Client: A glycine lies on a helix in this site, leaving a gap in the surface where a side chain would stand. The target is the CRP-like protein Clp from Neorhodopirellula pilleata, possibly just one domain of it.

Target sequence: MVESQIQWFRKIPAFGGLRAATLQWIQERSVQRMVAQGEFFFREGDPGESLYVMVSGAAEVIRMRGDQSVTLGVMGVGDCFGEMSLIDFCSRSASVVARTDCEAIEVARSTLGKLYRENAEEYAIIMMNLGREVSRRLRKADDRLFMIDRDGFAPSV

Starting minibinder: SKILRMYIFYFYKLFDFLENDKNKGKEINLEYKDDEIPVKLHLSRKEAIDMFVFALRELYKVVS

Modelled complex:
């Protein structure tokens, strides 16, 4: 299973384009996490310190709306969640709760801090991959508030 | 806001610069002209990475 962690790491969108040596370096500093059915990987409001890759099981992404929970999505084998915490120290915007017994790989933000110091170019690849997601979100918001002018000026909205 | 437009400018300019393998190891000169006084920056490769990550973090706060 340890060798198959590199296979899972290659599937993480944030890790796209990293050298195999870099993936192995990250894998060697990752932690296997076991989360029992009904337990939380993290709760809405928690500090974002890590990302996770699901190796087995399924989990729900939920937010509380008053007294009721709302399911936003389901994470299964191969899915990556919590990766945006690598960008910012902001709190978790949703809870992730195990629907079944789960096994996941956890990569701490501090591991990426060490990567920055040891190989800034590979770190930049990760940040650019996360940047693609931010760019996508900016485009979704652009019609009302954040129209983007690619020439460096505010969009005309 | 004017500051948000500046972050968007740096984000996309530095993204394009860093993504292009031909720029590896190179420095970049940026000029941003949203105000009457233009801002000119000369950034080493490491400084470009740092500025990109800073802009990324600021934009993430807006879209999250």
């Amino acid at each position: 299973m340890v060798e198959s962690q590199i296979q899972w790491f290659r599937k993480i969108p944030a890790f796209g384009g990293l050298r195999a040596a870099t993936l192995q370096w990250i894998q060697e500093r990752s932690v296997q996490r076991m989360v029992a059915q009904g337990e939380f990987f993290f709760r809405e409001g928690d500090p974002g310190e890590s990302l996770y890759v699901m190796v087995s099981g399924a989990a729900e992404v939920i937010r509380m709306r008053g007294d009721q929970s709302v399911t936003l999505g389901v994470m299964g084998v191969g899915d990556c969640f919590g990766e945006m915490s690598l960008i910012d120290f902001c709190s978790r915007s949703a809870s992730v709760v195990a629907r079944t017994d789960c096994e996941a790989i956890e990569v701490a933000r501090s591991t990426l801090g060490k990567l920055y110091r040891e190989n800034a170019e590979e770190y930049a690849i990760i940040m650019m991959n996360l940047g693609r997601e931010v760019s996508r979100r900016l485009r979704k918001a652009d019609d009302r508030l954040f129209m983007i002018d690619r020439d460096g000026f505010a969009p005309s909205v | 806001s004017k500051i948000l437009r500046m972050y968007i400018f740096y984000f996309y300019k530095l993204f394009d610069f860093l993504e292009n393998d031909k720029n590896k190891g190179k420095e970049i000169n940026l000029e941003y002209k949203d105000d009457e006084i233009p801002v000119k920056l000369h950034l080493s490769r490491k400084e470009a990475i740092d500025m990109f990550v800073f802009a990324l973090r600021e934009l993430y706060k807006v879209v999250s």

Consultant: That glycine is target G131, in a largely helical site that the binder meets with two helices. Every structure and binding effect here is a computed prediction, with no experimental measurement behind it. Residues numbered up to 64 are the binder's, and higher ones the target's. Each variant is compared with the baseline, the best design so far.

Client: Is predicted binding lower or higher after Y12->F and E19->Q?

Consultant: Lower. Both sit on the first helix. F12 still touches target S135 and reaches L138, but lacks the hydroxyl for tyrosine's hydrogen bond to S135. Neutral Q19 gives up the salt bridge to target R132. Either loss could contribute.

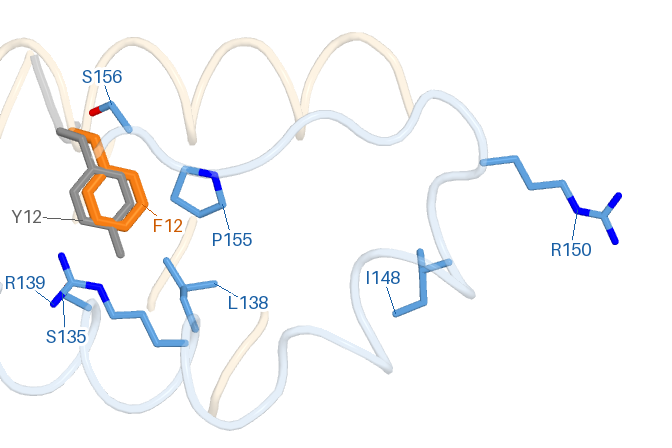
Y12->F near target S135 and L138, with the old side chain gray, the new one orange and target residues blue. These views use one predicted model apiece and draw its polar contacts as dashes; only those that persist from model to model count as bonds in the text.

Client: Do E19->L and Y60->F reduce the binder's modelled hold?

Consultant: Yes, it is reduced. L19 only grazes target M128 and R132, with no charge to pair. On the second helix, F60 keeps tyrosine's contacts with M84, I87, D88 and V134, so any cost of removing that hydroxyl is not evident from the contacts.

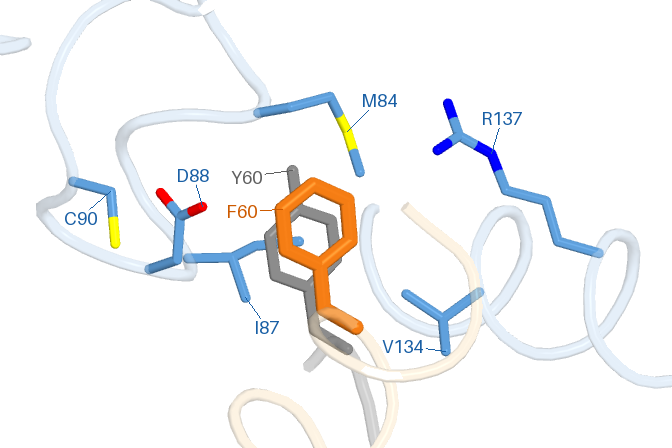
Y60->F among target M84, I87, D88 and V134.

Client: Report the expected outcome of Y32->N and R45->K.

Consultant: Likely impaired relative to the baseline. Strand position 32 has no steady target contact either way, and K45, on the second helix, preserves the salt bridge to target E121. Binder L18 does lose touch with M128, though the link to either mutation is unclear.

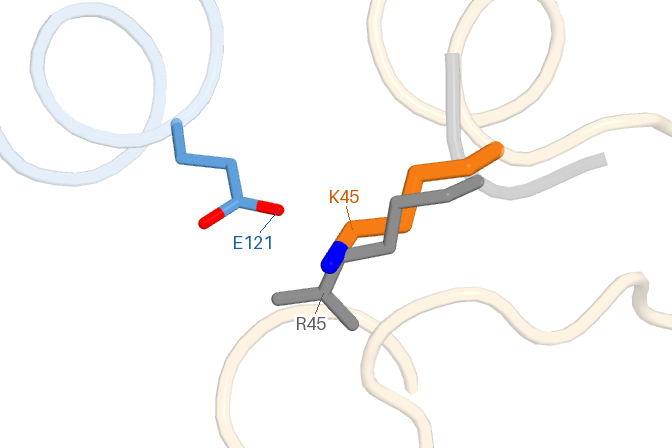
R45->K beside target E121.

Client: Would F9->M and L56->E be a gain or a loss?

Consultant: A large predicted loss, with no reliable placement of the binder. F9, on the first helix, has no steady contact, but L56, on the second, nestles against target I87, L130, G131 and V134. Burying a charge in that nonpolar hollow is the likelier problem.

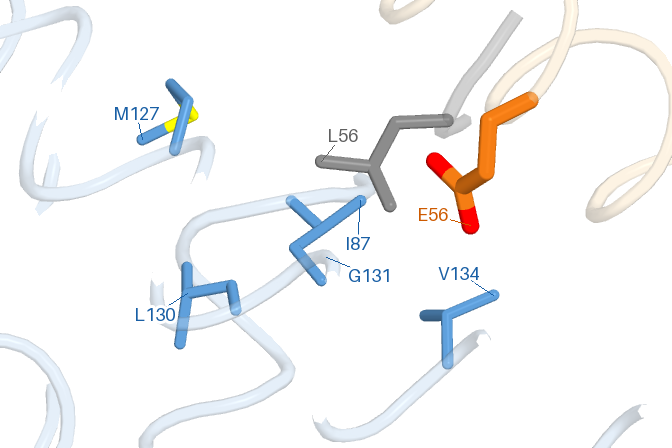
L56->E laid onto the earlier design's pose, near target I87, L130, G131 and V134.

Client: Is computed binding lower or higher after E19->P and K46->Q?

Consultant: Lower. P19 trades the R132 salt bridge for contact with M128, and proline may strain the helix. On the second helix, Q46 loses lysine's hydrogen bond to target Y116. The binder shifts, bringing R45 and I49 against E121, without making up the difference.

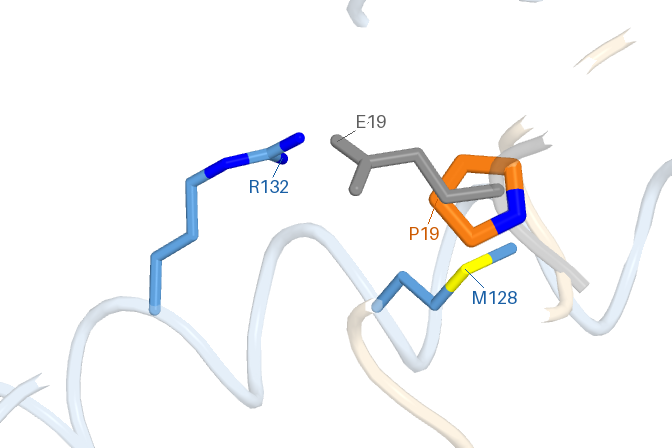
E19->P near target M128 and R132.

Client: Do F9->I and L18->R weaken the predicted hold?

Consultant: Yes, severely, and the binder's position becomes uncertain. F9 lacks a steady partner, whereas L18, further along the first helix, leans on target M128. A long, charged arginine probably suits that methionine poorly.

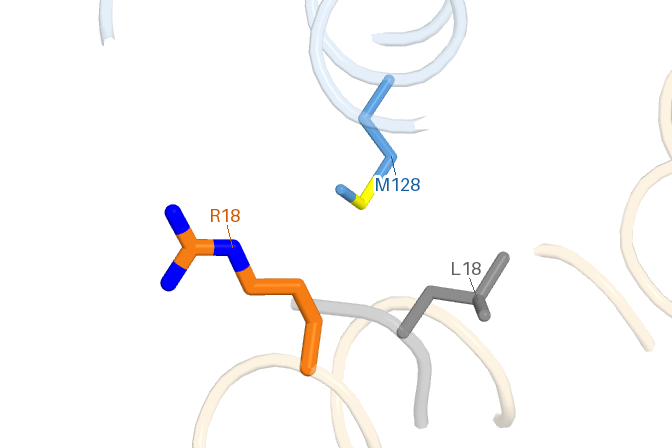
L18->R laid onto the earlier design's pose, beside target M128.

Client: What is expected from Y12->F and F52->V?

Consultant: Binding is likely much impaired, and no dependable complex emerges. Besides removing the hydroxyl that bonds to S135, this variant shrinks F52, whose ring on the second helix covers target M127 and M128. Valine may be too short to span them.

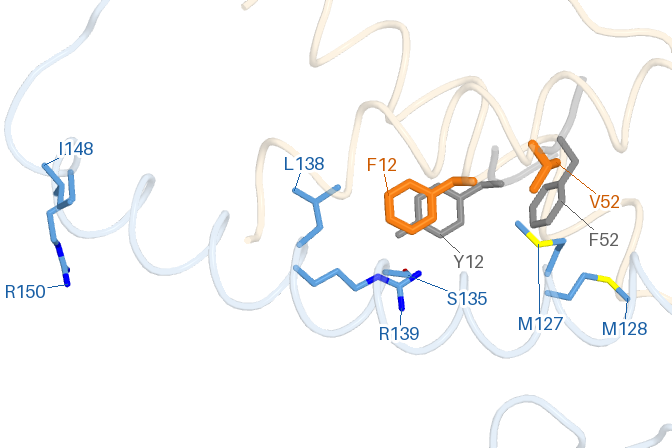
Y12->F and F52->V, with target M127, M128 and S135.

Client: Would L56->I and K61->R be a gain or a loss?

Consultant: A large computed loss, leaving no trustworthy arrangement. K61, on the second helix, makes no steady contact. Isoleucine keeps position 56 nonpolar but branches nearer the backbone, so the hollow by G131 may require leucine's shape as well as its greasiness.

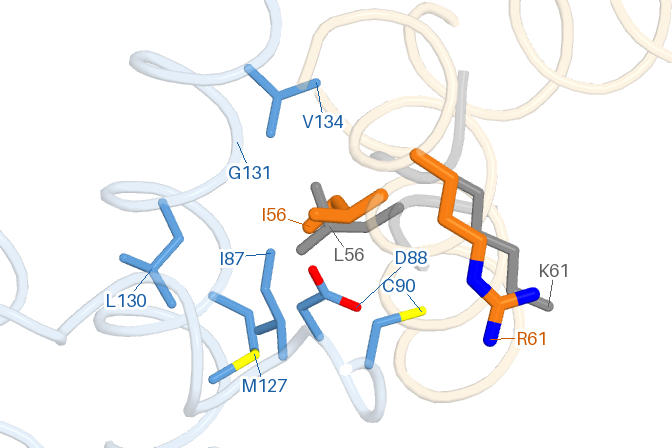
L56->I and K61->R, with target I87, D88, G131 and V134.

Client: Is modelled binding lower or higher after Y12->E and V53->I?

Consultant: Lower. E12 leaves S135 and only brushes target F153. On the second helix, I53 keeps M127 and adds Y123. Binder K46 gains A120, and R57 moves its hydrogen bond from the backbone of I87 to that of L86. The additions apparently do not offset losing the tyrosine.

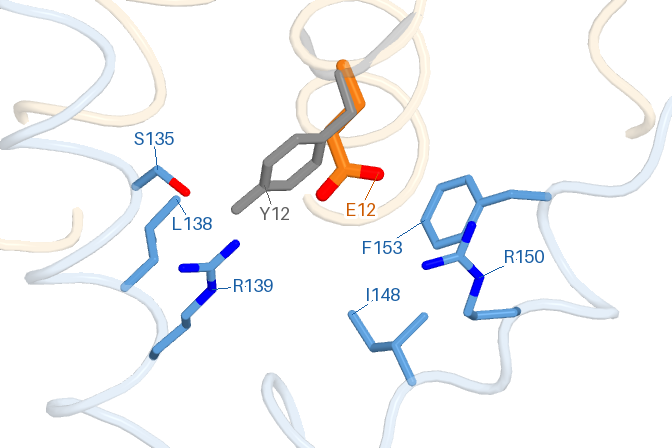
Y12->E near target S135, L138 and F153.

Client: Do Y12->F and E19->M loosen the predicted hold?

Consultant: Yes, greatly, with no credible docking. The groups that bond to S135 and R132 both go. They also go when F12 is paired with Q19, at less cost, so the baseline contacts do not explain why methionine fares worse.

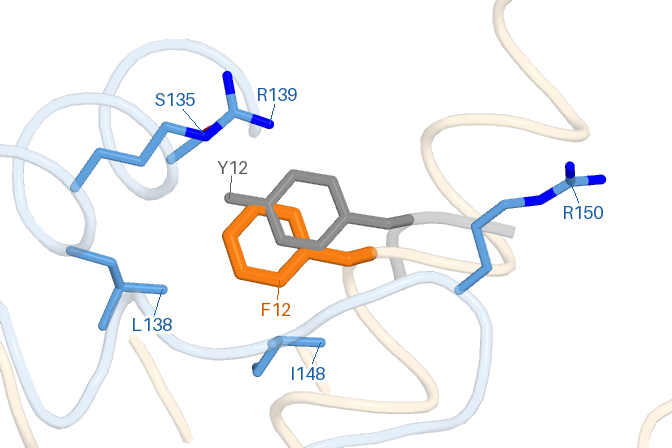
Y12->F beside target S135, L138 and R139.

Client: Give the expected outcome of Y12->F and V63->T.

Consultant: Likely impaired. F12 touches L138 but loses S135. At the end of the second helix, T63 retains valine's contacts with target R137 and L138, though it brings a polar group there. The repeated setbacks with F12 suggest that tyrosine's hydroxyl matters, without isolating it.

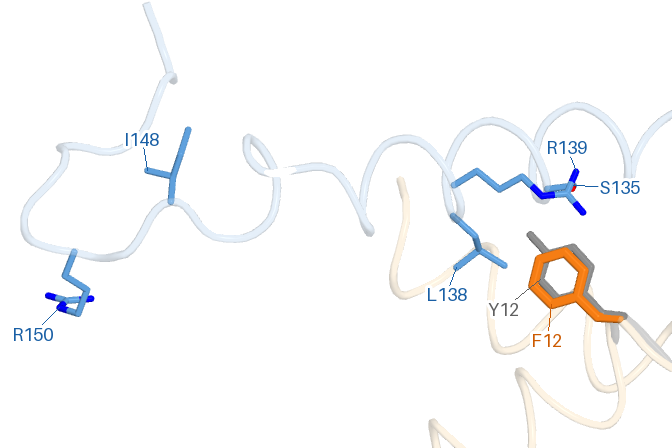
Y12->F with target S135, L138 and I148.

Client: Would F9->Y and F17->Y be a gain or a loss?

Consultant: A predicted gain, and this variant becomes the baseline. Neither first-helix position has a steady target contact before or after, so contacts do not explain it. The added hydroxyls might suit exposed positions or help the binder's fold.

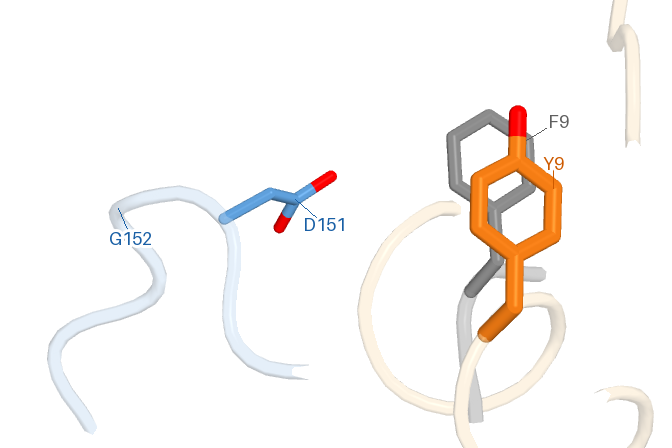
F9->Y with target D151 and G152.

Client: Is predicted binding lower or higher after Y12->I and R57->M?

Consultant: Much lower, with the complex left unresolved. In this baseline, Y12 bonds to S135 and touches F153. R57, on the second helix, bonds to the backbone of target I87 and rests against I87 and F89. Neither replacement side chain can supply those hydrogen bonds, which plausibly matters.

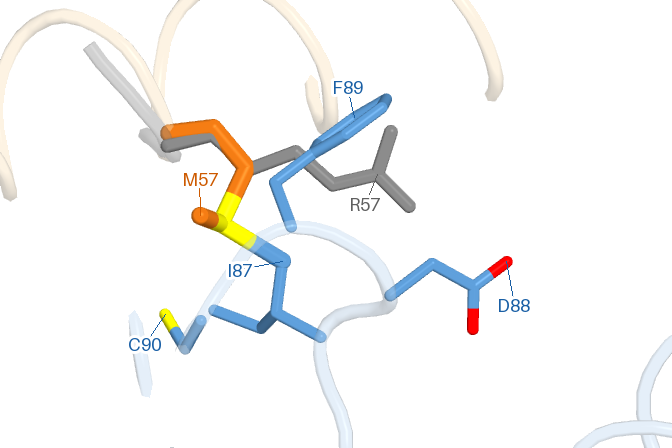
R57->M near target I87, D88 and F89.

Client: Do L4->I and Y10->F reduce the modelled hold?

Consultant: No, it becomes firmer, and both join Y9 and Y17 in the baseline. On the first helix, L4 only skims target L145, while I4 has no steady contact, nor does either ring at position 10. The benefit may be indirect, and neither mutation can be credited alone.

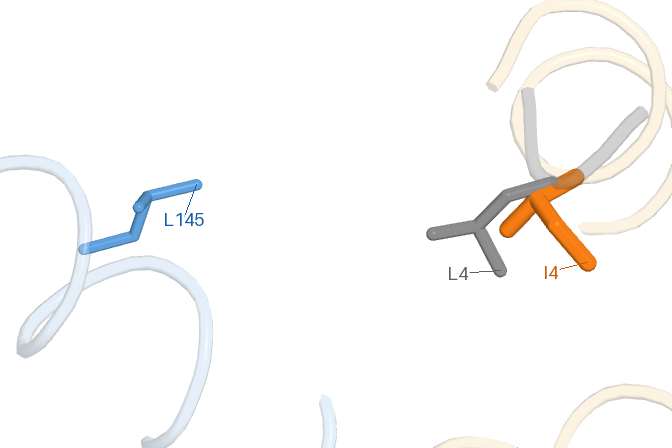
L4->I near target L145.

Client: Report the expected outcome of F11->I and R57->L.

Consultant: Likely much impaired, with no convincing placement. F11, on the first helix, lies over G131 and S135, where small side chains leave room for a broad ring that isoleucine may not replace. Leucine also cannot make R57's bond to the I87 backbone.

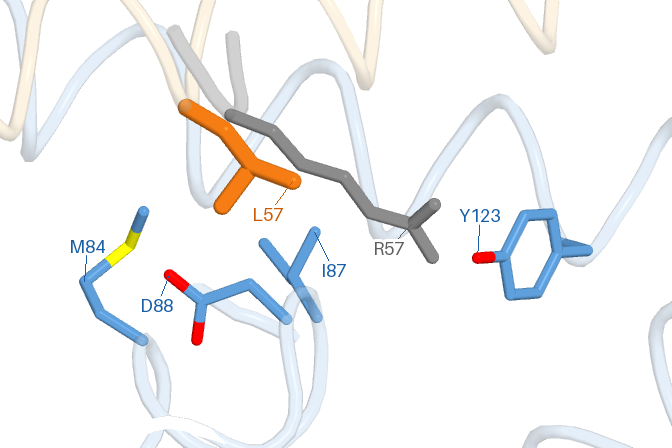
R57->L with target M84, I87, D88 and Y123.

Client: Would E19->T and L59->Y be a gain or a loss?

Consultant: A large predicted loss, and the binding geometry is uncertain. Threonine cannot form the R132 salt bridge and is less suited to a helix. L59, on the second helix, meets target L138, where a bulkier tyrosine may crowd the fit.

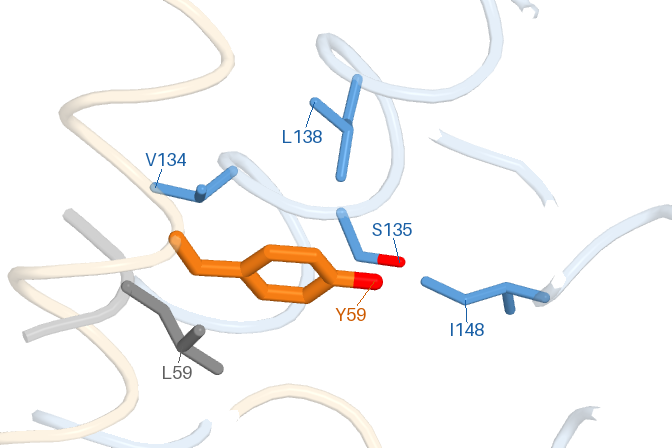
L59->Y near target V134, S135, L138 and I148.

Client: Is computed binding lower or higher after I8->T and E19->A?

Consultant: Neither; it is essentially the same, so the baseline stays. First-helix position 8 has no steady contact in either design. A19 loses the R132 salt bridge and just grazes M128. That bridge therefore looks dispensable here, and earlier losses involving position 19 may owe more to the replacement or its partner mutation.

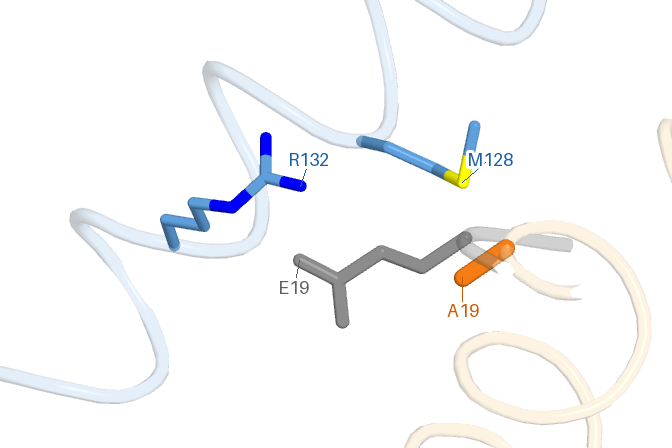
E19->A near target M128 and R132.

Client: Do F11->K and Y60->W weaken the predicted hold?

Consultant: Yes, sharply, and no reliable complex forms in the prediction. Lysine replaces the ring over G131 and S135 with a flexible, charged chain. Tryptophan may be too large for Y60's place among M84, I87, D88 and V134.

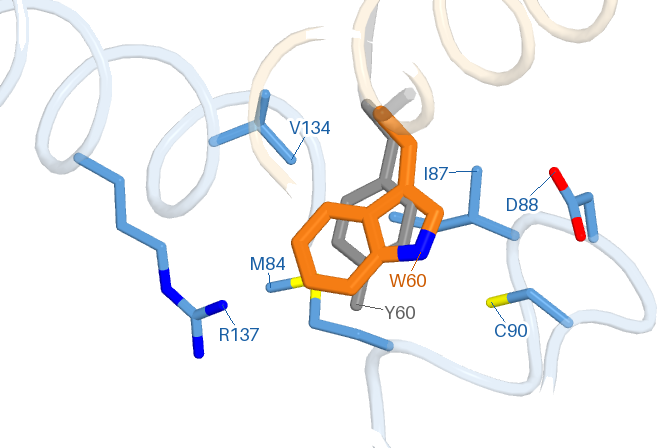
Y60->W among target M84, I87, D88 and V134.

Client: What is expected from R57->W and Y60->P?

Consultant: Binding is likely much impaired, with no dependable docking. Tryptophan probably cannot reproduce arginine's bond to the I87 backbone. Proline removes the neighbouring aromatic contact and is likely to distort the second helix.

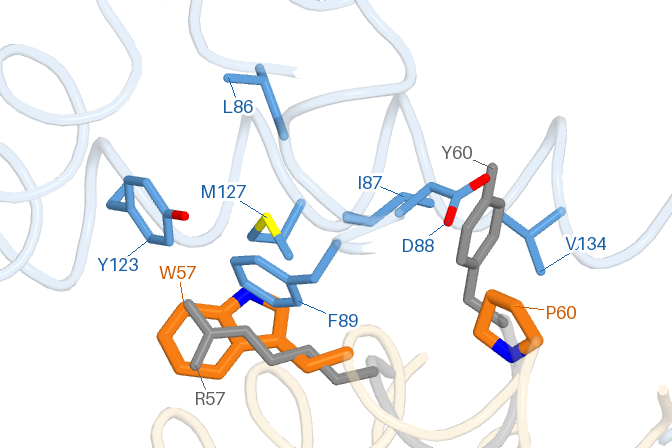
R57->W and Y60->P, with target I87, D88, Y123 and V134.

Client: Which design is best overall?

Consultant: The one carrying L4->I, F9->Y, Y10->F and F17->Y. It is predicted to bind far better than the start, with a confidently modelled interface, although none of those four residues steadily touches the target.

Final sequence: SKIIRMYIYFFYKLFDYLENDKNKGKEINLEYKDDEIPVKLHLSRKEAIDMFVFALRELYKVVS

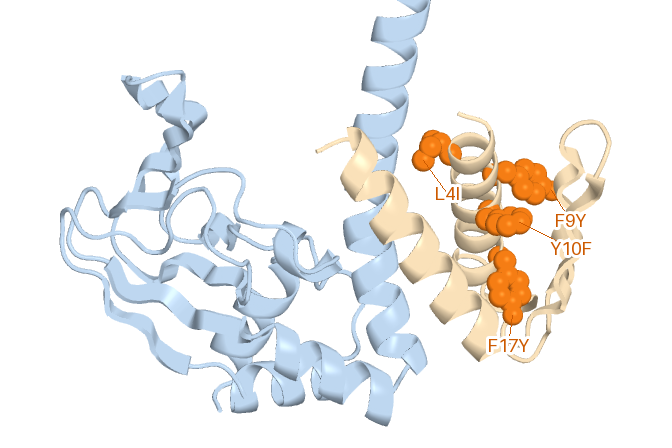
The final complex, with the target pale blue, the binder pale orange and side chains that differ from the start as orange spheres.

Client: What does this target want from a binder?

Consultant: The predictions favor a closely fitted nonpolar core. Binder L56 and F11 cover target G131, while F15, L18, F52 and V53 meet the methionines M127 and M128. I49 lies against A120 and A124, L59 and V63 against L138, and Y60 beside I87 and V134.

Around that core, they favor tyrosine at 12 for S135 and arginine at 57 for the I87 backbone. Binder R45 pairs with target E121, and K46 and D50 meet Y116. The E19 salt bridge to R132 appears optional.

Because mutations come in pairs, individual preferences remain inferences. The predictions argue against charge at 11, 18 or 56, smaller or reshaped side chains at 11, 52 or 56, extra bulk at 59 or 60, proline in the contact helices, and removing the hydrogen-bonding groups at 12 and 57. The gains come from conservative mutations on the first helix, outside the steady contacts.